# Designing a nanobody against a NIPSNAP family protein

The target is a NIPSNAP family protein from Micromonosporaceae: MITCVVHYVIDPGRTEAFERFARAWMRLVNKHGGIHHGYFLPAEGASDRAEALFSFESLAAYERYRARFGTDPEFIAADRIRDESGCVLRYDRTFMRPLLPDS

The starting nanobody, numbered sequentially along its chain: EVQLQASGGGLVQAGGSLRLSCAASRSVSDLQELGWYRQAPGKQRELVASIMRNGSTLYPDSVKGRFAISRDNAENTVYLQMNSLKPEDTAVYYCNTEGPSGTLFWGQGTQVTVSS

Backbone model:
Amino acid sequence: MITCVVHYVIDPGRTEAFERFARAWMRLVNKHGGIHHGYFLPAEGASDRAEALFSFESLAAYERYRARFGTDPEFIAADRIRDESGCVLRYDRTFMRPLLPDS
Amino acid sequence: EVQLQASGGGLVQAGGSLRLSCAASRSVSDLQELGWYRQAPGKQRELVASIMRNGSTLYPDSVKGRFAISRDNAENTVYLQMNSLKPEDTAVYYCNTEGPSGTLFWGQGTQVTVSS
């Protein structure tokens, strides 16, 4: 299993648009073979940072998801929410191996 | 906005090699991800290679070991080296990039034809 960690810099004046984008993206990750662990929004501290975490079984599973970005109408629609609102100023994406607590 | 110029397509015999180039209008070191997609007639566009800002690469199984993506930051160019080409690699190849905010930009396609 591999986890994608996304570090966002967002516009604090456009959080409603960011939440719409995030809700759409969570559904799309789950639809395309991933498990989305959620978006984490500002509460205390910096007002312009958000985090998202989601996992795939393998890099091959991630590749199938990634291949949809420019072709799937639902991904294109989610991209429009982000792009037209300007809610995301930049982000970085890092792949990590999860080390999860024992149950 | 990022403008992309793809080149290097053509006709090649099976087992041959071809190198595609994609020149970017801004520094490729600033872009989150650059990639190559292909689309054969009647099929969906599919990813064939990507390279992330940190240098990590990703390939589907259909091309792994045969295709290699690389970038040259000094020339603002991304390459796709295609070796051991097969007729099923015949397609229009597109480069794309993911900008700092996640916006996708696409280049013009270049035709690759692999004859048996």
């Amino acid at each position: 299993m591999i986890t994608c960690v996304v570090h966002y810099v967002i516009d604090p004046g456009r959080t409603e648009a960011f939440e719409r984008f995030a809700r759409a993206w969570m559904r799309l990750v789950n639809k395309h073979g991933g498990i989305h662990h959620g978006y984490f929004l500002p509460a205390e501290g910096a007002s312009d940072r958000a985090e998202a975490l989601f996992s795939f079984e393998s890099l091959a599973a991630y590749e199938r998801y990634r291949a949809r970005f420019g072709t799937d109408p639902e991904f294109i629609a989610a991209d429009r929410i982000r792009d037209e609102s300007g809610c995301v100023l930049r982000y970085d994406r890092t792949f990590m191996r999860p080390l999860l607590p024992d149950s | 906005e990022v403008q992309l110029q793809a080149s290097g397509g053509g006709l090649v015999q099976a087992g041959g090699s071809l190198r595609l180039s994609c020149a970017a209008s801004r520094s490729v070191s600033d872009l989150q991800e650059l990639g190559w997609y292909r689309q054969a007639p009647g099929k969906q566009r599919e990813l064939v290679a990507s390279i992330m800002r940190n240098g990590s690469t990703l390939y589907p199984d259909s091309v792994k070991g045969r295709f290699a993506i690389s970038r040259d930051n000094a020339e603002n160019t991304v390459y796709l080296q295609m070796n051991s080409l097969k007729p099923e690699d015949t397609a229009v190849y597109y480069c794309n990039t993911e900008g700092p905010s996640g916006t996708l930009f696409w280049g013009q396609g270049t035709q690759v034809t692999v004859s048996s």

All structures and effects here come from comparing computer predictions, not from measurements.

## 1. Gly102

The starting design is our template, and the backbone of its CDR3 residue Gly102 hydrogen-bonds to the target's Arg82. If only better binders qualify, does leucine in place of Gly102? It doesn't; predicted binding goes down. No reliable pose emerges, so the cause is unclear.

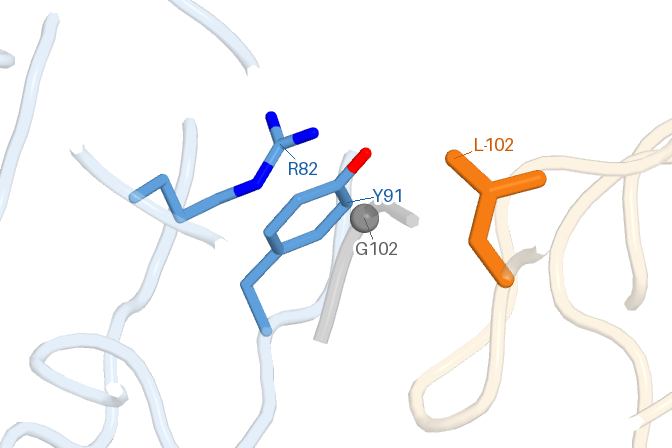
Leucine in place of Gly102, overlaid on the template's pose, with the old side chain gray, the new orange and target Arg82 and Tyr91 blue. In every panel, a dashed line is a polar contact in that particular model; some don't hold up in repeat predictions, and the text doesn't count them.

## 2. Thr57, Pro100 and Gly102

Thr57 in CDR2 has no steady contact, while the backbones of Pro100 and Gly102 in CDR3 bond to target Tyr91 and Arg82. Should leucine in place of Thr57, phenylalanine in place of Pro100 and histidine in place of Gly102 together bind worse? Yes, they are predicted to. The pose is uncertain, and no single mutation can be blamed.

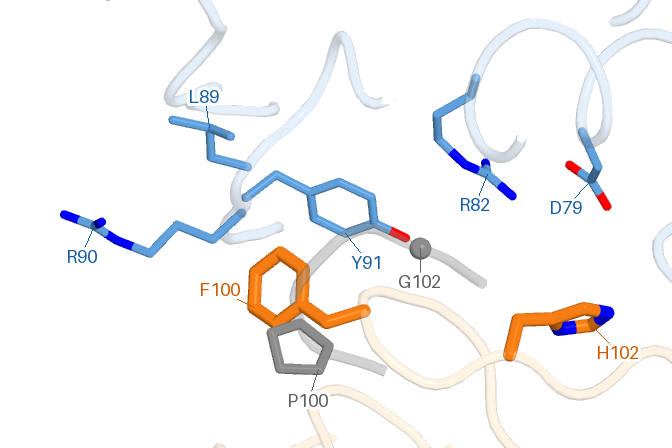
Phe100 and His102 overlaid on the template's pose, near target Arg82 and Tyr91.

## 3. Gly102

Which way does binding move with serine in place of Gly102, the backbone partner of target Arg82? Downward, in the prediction. Even this small side chain leaves no dependable pose to interpret.

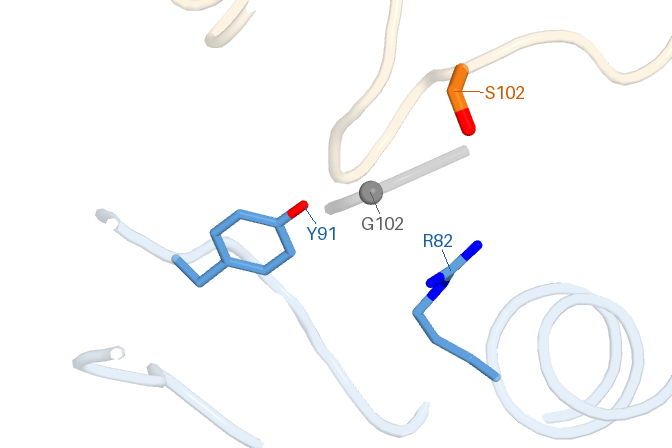
Ser102 overlaid on the template's pose, near target Arg82 and Tyr91.

## 4. Glu33, Met52 and Gly102

Glu33 in CDR1 forms salt bridges with target Arg66 and Arg93, Met52 in CDR2 rests on Phe95, and Gly102 bonds to Arg82. Does a variant with glutamine in place of Glu33, glutamate in place of Met52 and histidine in place of Gly102 qualify as an improvement? It does; predicted binding goes up, and this becomes the template.

Gln33 hydrogen-bonds to Arg66, and Glu52 pairs its charge with Arg93. His102 nestles against the target's Trp25 and Phe69 and hydrogen-bonds to Asp79, Arg82 and Tyr91, plausibly suiting a pocket both aromatic and polar. The pose shifts: the binder's Leu47 and Pro60 reach target Leu59, while its Pro100 and Thr103 lose bonds to Tyr91 and Asp83. The credit belongs to the three mutations jointly.

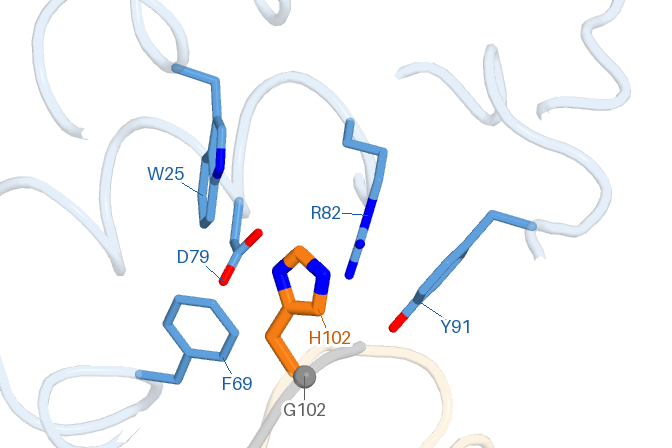
Histidine in place of Gly102 among target Trp25, Phe69, Asp79, Arg82 and Tyr91, with the old binder overlaid on the new pose.

## 5. Gly99

Gly99 in CDR3 only grazes target Tyr91. Should tryptophan in place of Gly99 bind worse than the template? Yes, the prediction is worse. No convincing pose forms, perhaps because the loop cannot house so large a ring.

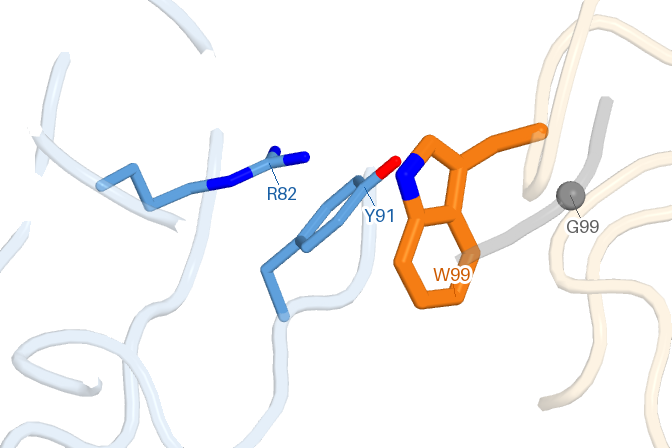
Trp99 overlaid on the template's pose, near target Arg82 and Tyr91.

## 6. Asn96

Asn96 in CDR3 brushes Arg66 on a target helix. In which direction does threonine in place of Asn96 take binding? Predicted binding deteriorates. Thr96 has no steady contact, the binder's Arg53 loses its salt bridge to Asp92, and His102 lets go of Asp79. Branching near the backbone may unsettle the loop.

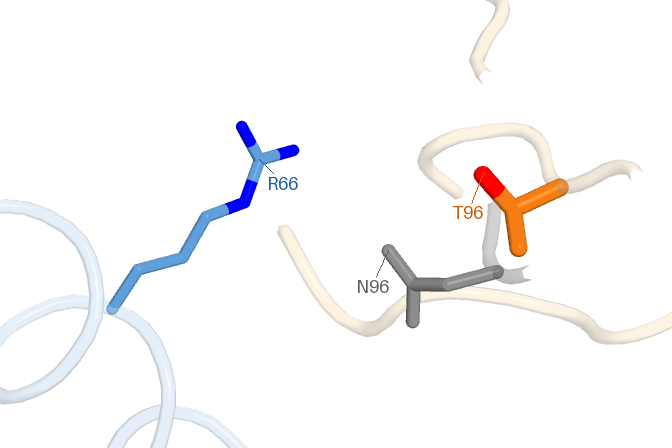
Threonine in place of Asn96, near target Arg66.

## 7. Asn96

Does leucine in place of Asn96, at that same faint contact with target Arg66, make the cut? No; computed binding falls. Leu96 still skims Arg66, and Arg53 again loses its salt bridge. Both replacements remove an amide, which may suit the arginine's surroundings better.

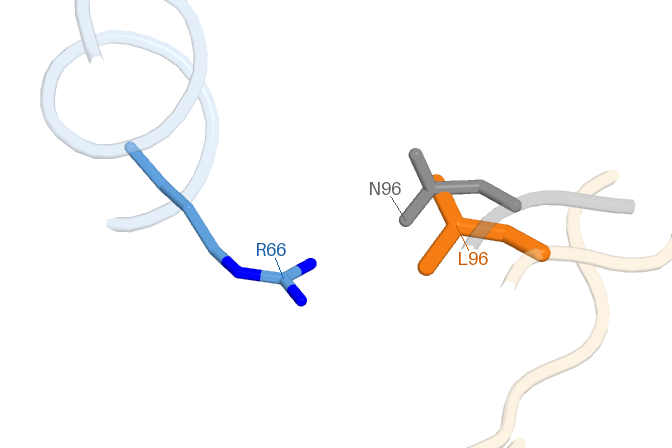
Leucine in place of Asn96, near target Arg66.

## 8. Gln32

Gln32 in CDR1 lies against Tyr91 on a target strand. Would we expect glutamate in place of Gln32 to bind worse? Yes, we would. Glu32 keeps the packing and adds a hydrogen bond to Tyr91's backbone, and CDR2 gains contacts, although Arg53 loses its bridge to Asp92. An extra negative charge near that aspartate may be unwelcome.

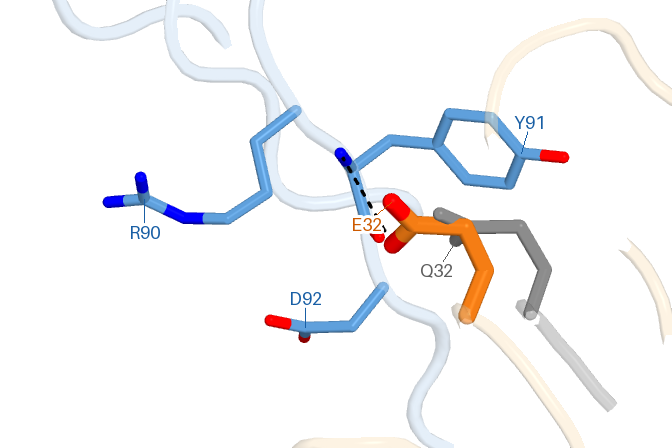
Glutamate in place of Gln32, near target Arg90, Tyr91 and Asp92.

## 9. Arg53

Arg53 in CDR2 pairs with target Asp92 but sits near the like charge of Arg90. Which way does proline in place of Arg53 move binding? Neither way; the prediction is about level, and the template stays. Pro53 rests on Asp92, and the binder's Glu52 gains a bond to Arg93's backbone. Lost attraction and relieved repulsion may cancel, so this salt bridge alone probably does not explain the preceding losses.

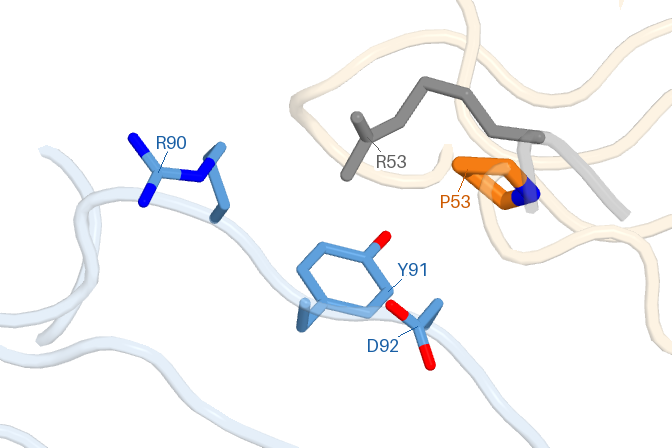
Proline in place of Arg53, near target Arg90 and Asp92.

## 10. His102

His102 packs in the pocket by target Trp25 and Phe69, bonding to Asp79, Arg82 and Tyr91. Does tyrosine in place of His102 earn a place? It doesn't; predicted binding drops. Tyr102 keeps most of the packing but trades three hydrogen bonds for one to target Tyr8. Histidine's ring nitrogens seem the better match.

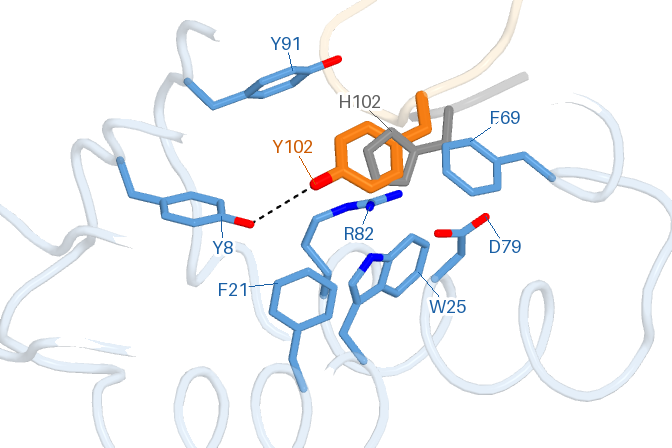
Tyrosine in place of His102, among target Tyr8, Trp25, Phe69, Asp79, Arg82 and Tyr91.

## 11. Pro100

Pro100 now offers only a backbone hydrogen bond to target Arg82. Should phenylalanine in place of Pro100 bind worse? No, it is predicted to bind better, and it joins the template. Phe100 keeps that bond, adds a backbone bond to Tyr91 and covers Val88, Leu89 and Tyr91. Burying this greasy patch probably helps, as may gaining the backbone NH that proline lacks. This mutation was part of the losing trio in step 2, so context matters.

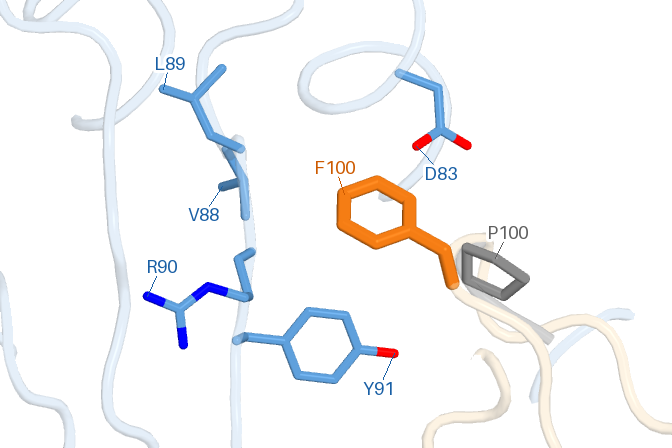
Phenylalanine in place of Pro100, beside target Val88, Leu89 and Tyr91.

## 12. Ser101

Ser101 in CDR3 makes only glancing contact with target Asp79, Arg82 and Asp83. Where does glycine in place of Ser101 send binding? Sharply downward, in the prediction, with no trustworthy pose. Glycine may loosen the loop between Phe100 and His102.

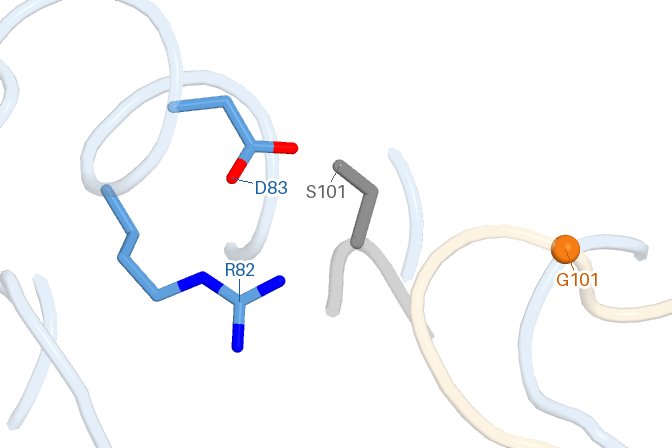
Gly101 overlaid on the template's pose, near target Arg82 and Asp83.

## 13. Leu104

Leu104 in CDR3 leans on target Arg66. Does tyrosine in place of Leu104 qualify? No; predicted binding falls steeply. Tyr104 hydrogen-bonds to Arg66 and reaches Phe69, but the binder's Asn96 loses a hydrogen bond it has by now formed with Arg66. The ring may disturb the arginine, though the contacts hardly explain so large a loss.

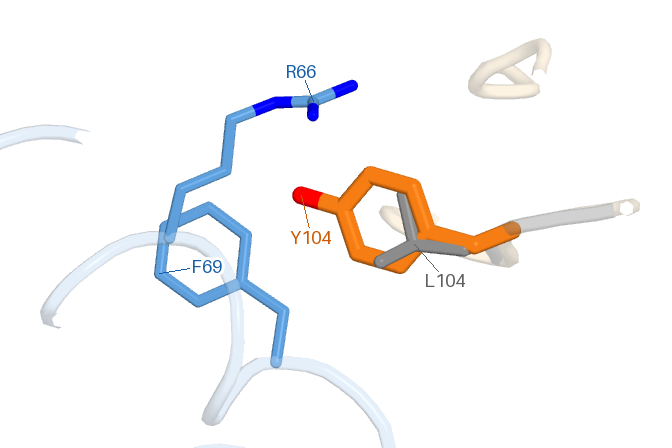
Tyrosine in place of Leu104, beside target Arg66 and Phe69.

## 14. Phe100

Phe100 covers target Val88, Leu89 and Tyr91. Is alanine in place of Phe100 expected to bind worse? Yes, worse than the template. Only its backbone bond to Arg82 survives, and Asn96 loses its bond to Arg66. Alanine has a backbone NH too, so the ring itself appears to matter.

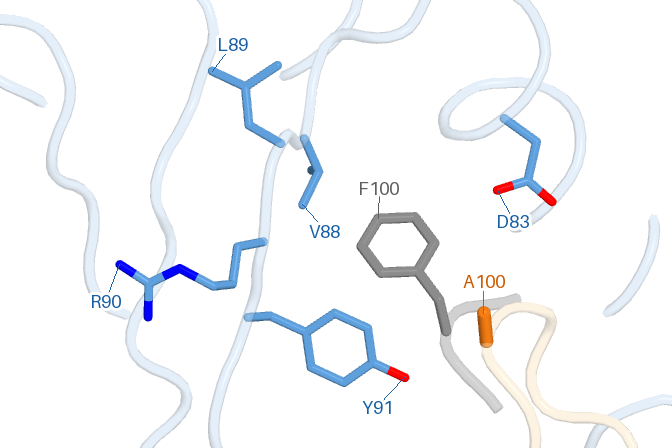
Alanine in place of Phe100, near target Val88, Leu89 and Tyr91.

## 15. Leu58

Leu58 in CDR2 sits against the target's Leu59 and Phe95. Which direction does binding take with glycine in place of Leu58? Predicted binding deteriorates badly, and no clear pose remains. Removing the side chain presumably leaves this hydrophobic patch uncovered.

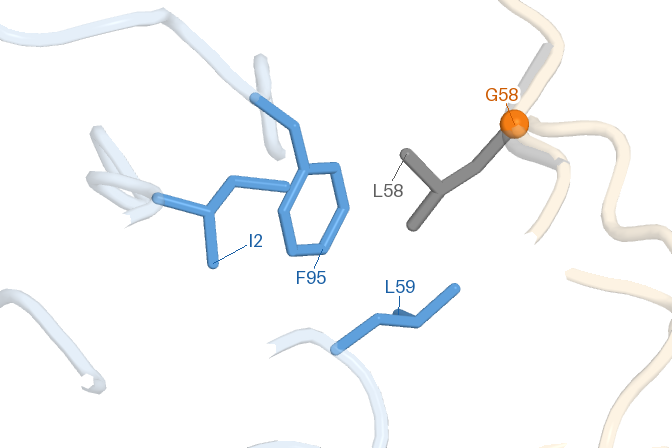
Gly58 overlaid on the template's pose, near target Ile2, Leu59 and Phe95.

## 16. Leu58

Against the same target pair, Leu59 and Phe95, does phenylalanine in place of Leu58 pass as an improvement? It doesn't; computed binding is far weaker, again without a reliable pose. The patch seems to need leucine's size and shape as well as its hydrophobicity.

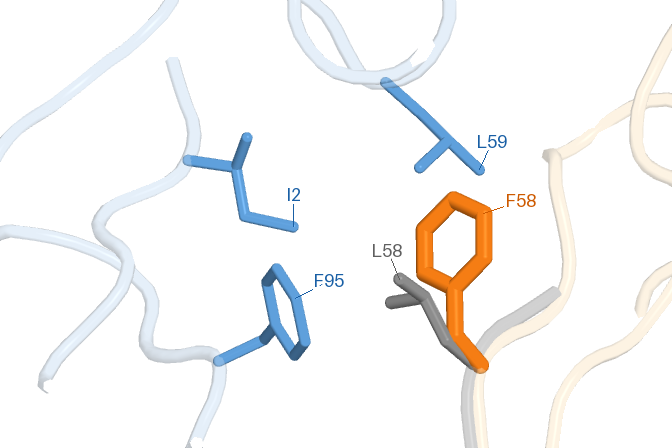
Phe58 overlaid on the template's pose, near target Ile2, Leu59 and Phe95.

## 17. Phe100

Should leucine in place of Phe100, the ring over target Val88, Leu89 and Tyr91, bind worse? Yes, far worse by prediction. Leu100 keeps only the Arg82 bond and the packing on Tyr91, and Asn96 again releases Arg66. A flat ring seems to fit best, though the contacts do not say why leucine costs more than alanine.

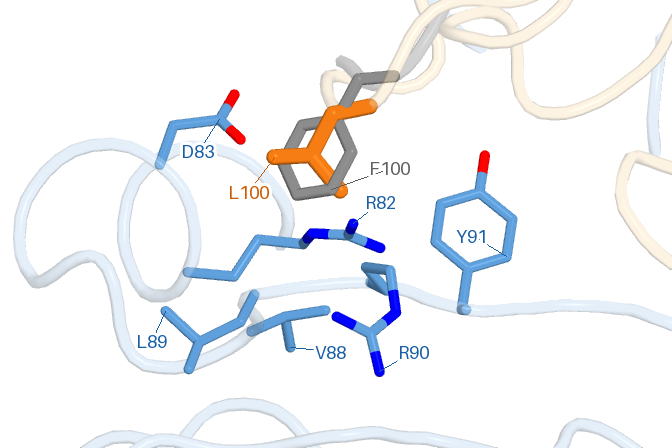
Leucine in place of Phe100, near target Arg82, Val88, Leu89 and Tyr91.

## 18. Gly99

Gly99 scarcely meets target Tyr91. Which way does serine in place of Gly99 move binding? Upward; predicted binding improves, and the mutation is kept. Ser99 touches Tyr91 just as lightly, so the contacts offer no explanation. A small side chain might steady the loop where tryptophan was too bulky.

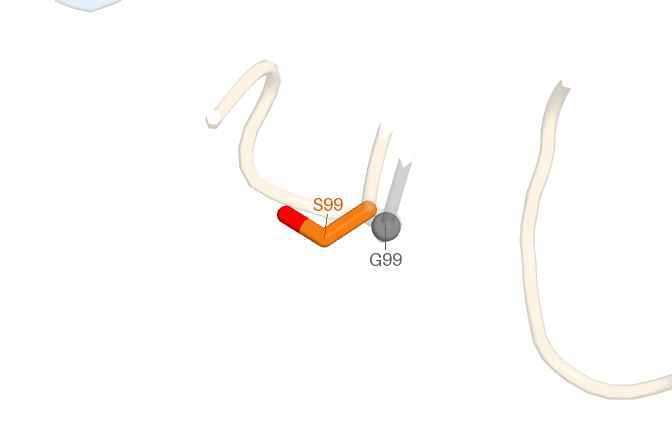
Serine in place of Gly99, with no target residue close enough to draw.

## What the target wants

The best design carries Gln33, Glu52, Ser99, Phe100 and His102: EVQLQASGGGLVQAGGSLRLSCAASRSVSDLQQLGWYRQAPGKQRELVASIERNGSTLYPDSVKGRFAISRDNAENTVYLQMNSLKPEDTAVYYCNTESFSHTLFWGQGTQVTVSS

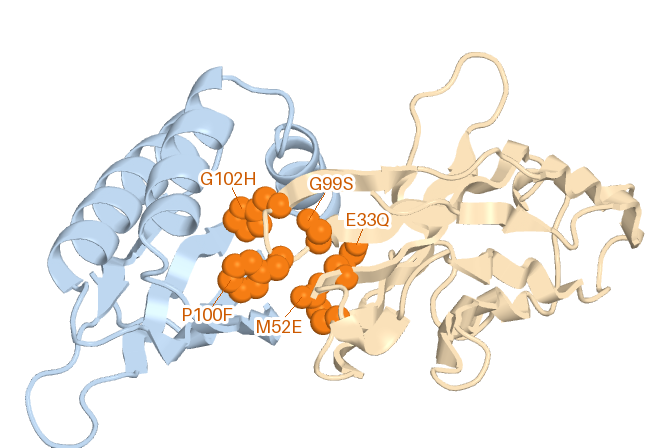
The final complex, with the target pale blue, the binder pale orange and the mutated side chains as orange spheres.

This design is predicted to bind far better than the start, although confidence in its interface is only moderate.

The predictions favor an aromatic ring at binder position 100, over the target's Val88, Leu89 and Tyr91, and leucine at 58, against Leu59 and Phe95. At 102 they favor histidine, hydrogen-bonding to Asp79, Arg82 and Tyr91, though it succeeded only in designs carrying Gln33 and Glu52.

The target's Arg66 and Arg93 take polar and acidic partners: the binder's Gln33, Tyr37, Asn96 and Glu98 for the first, and Glu52 and Glu98 for the second. Serine is favored at binder positions 99 and 101, while position 53 tolerates proline.

The predictions disfavor bulk at 99, glycine at 58 or 101, phenylalanine at 58, alanine or leucine at 100, tyrosine at 102 or 104, glutamate at 32, and threonine or leucine at 96.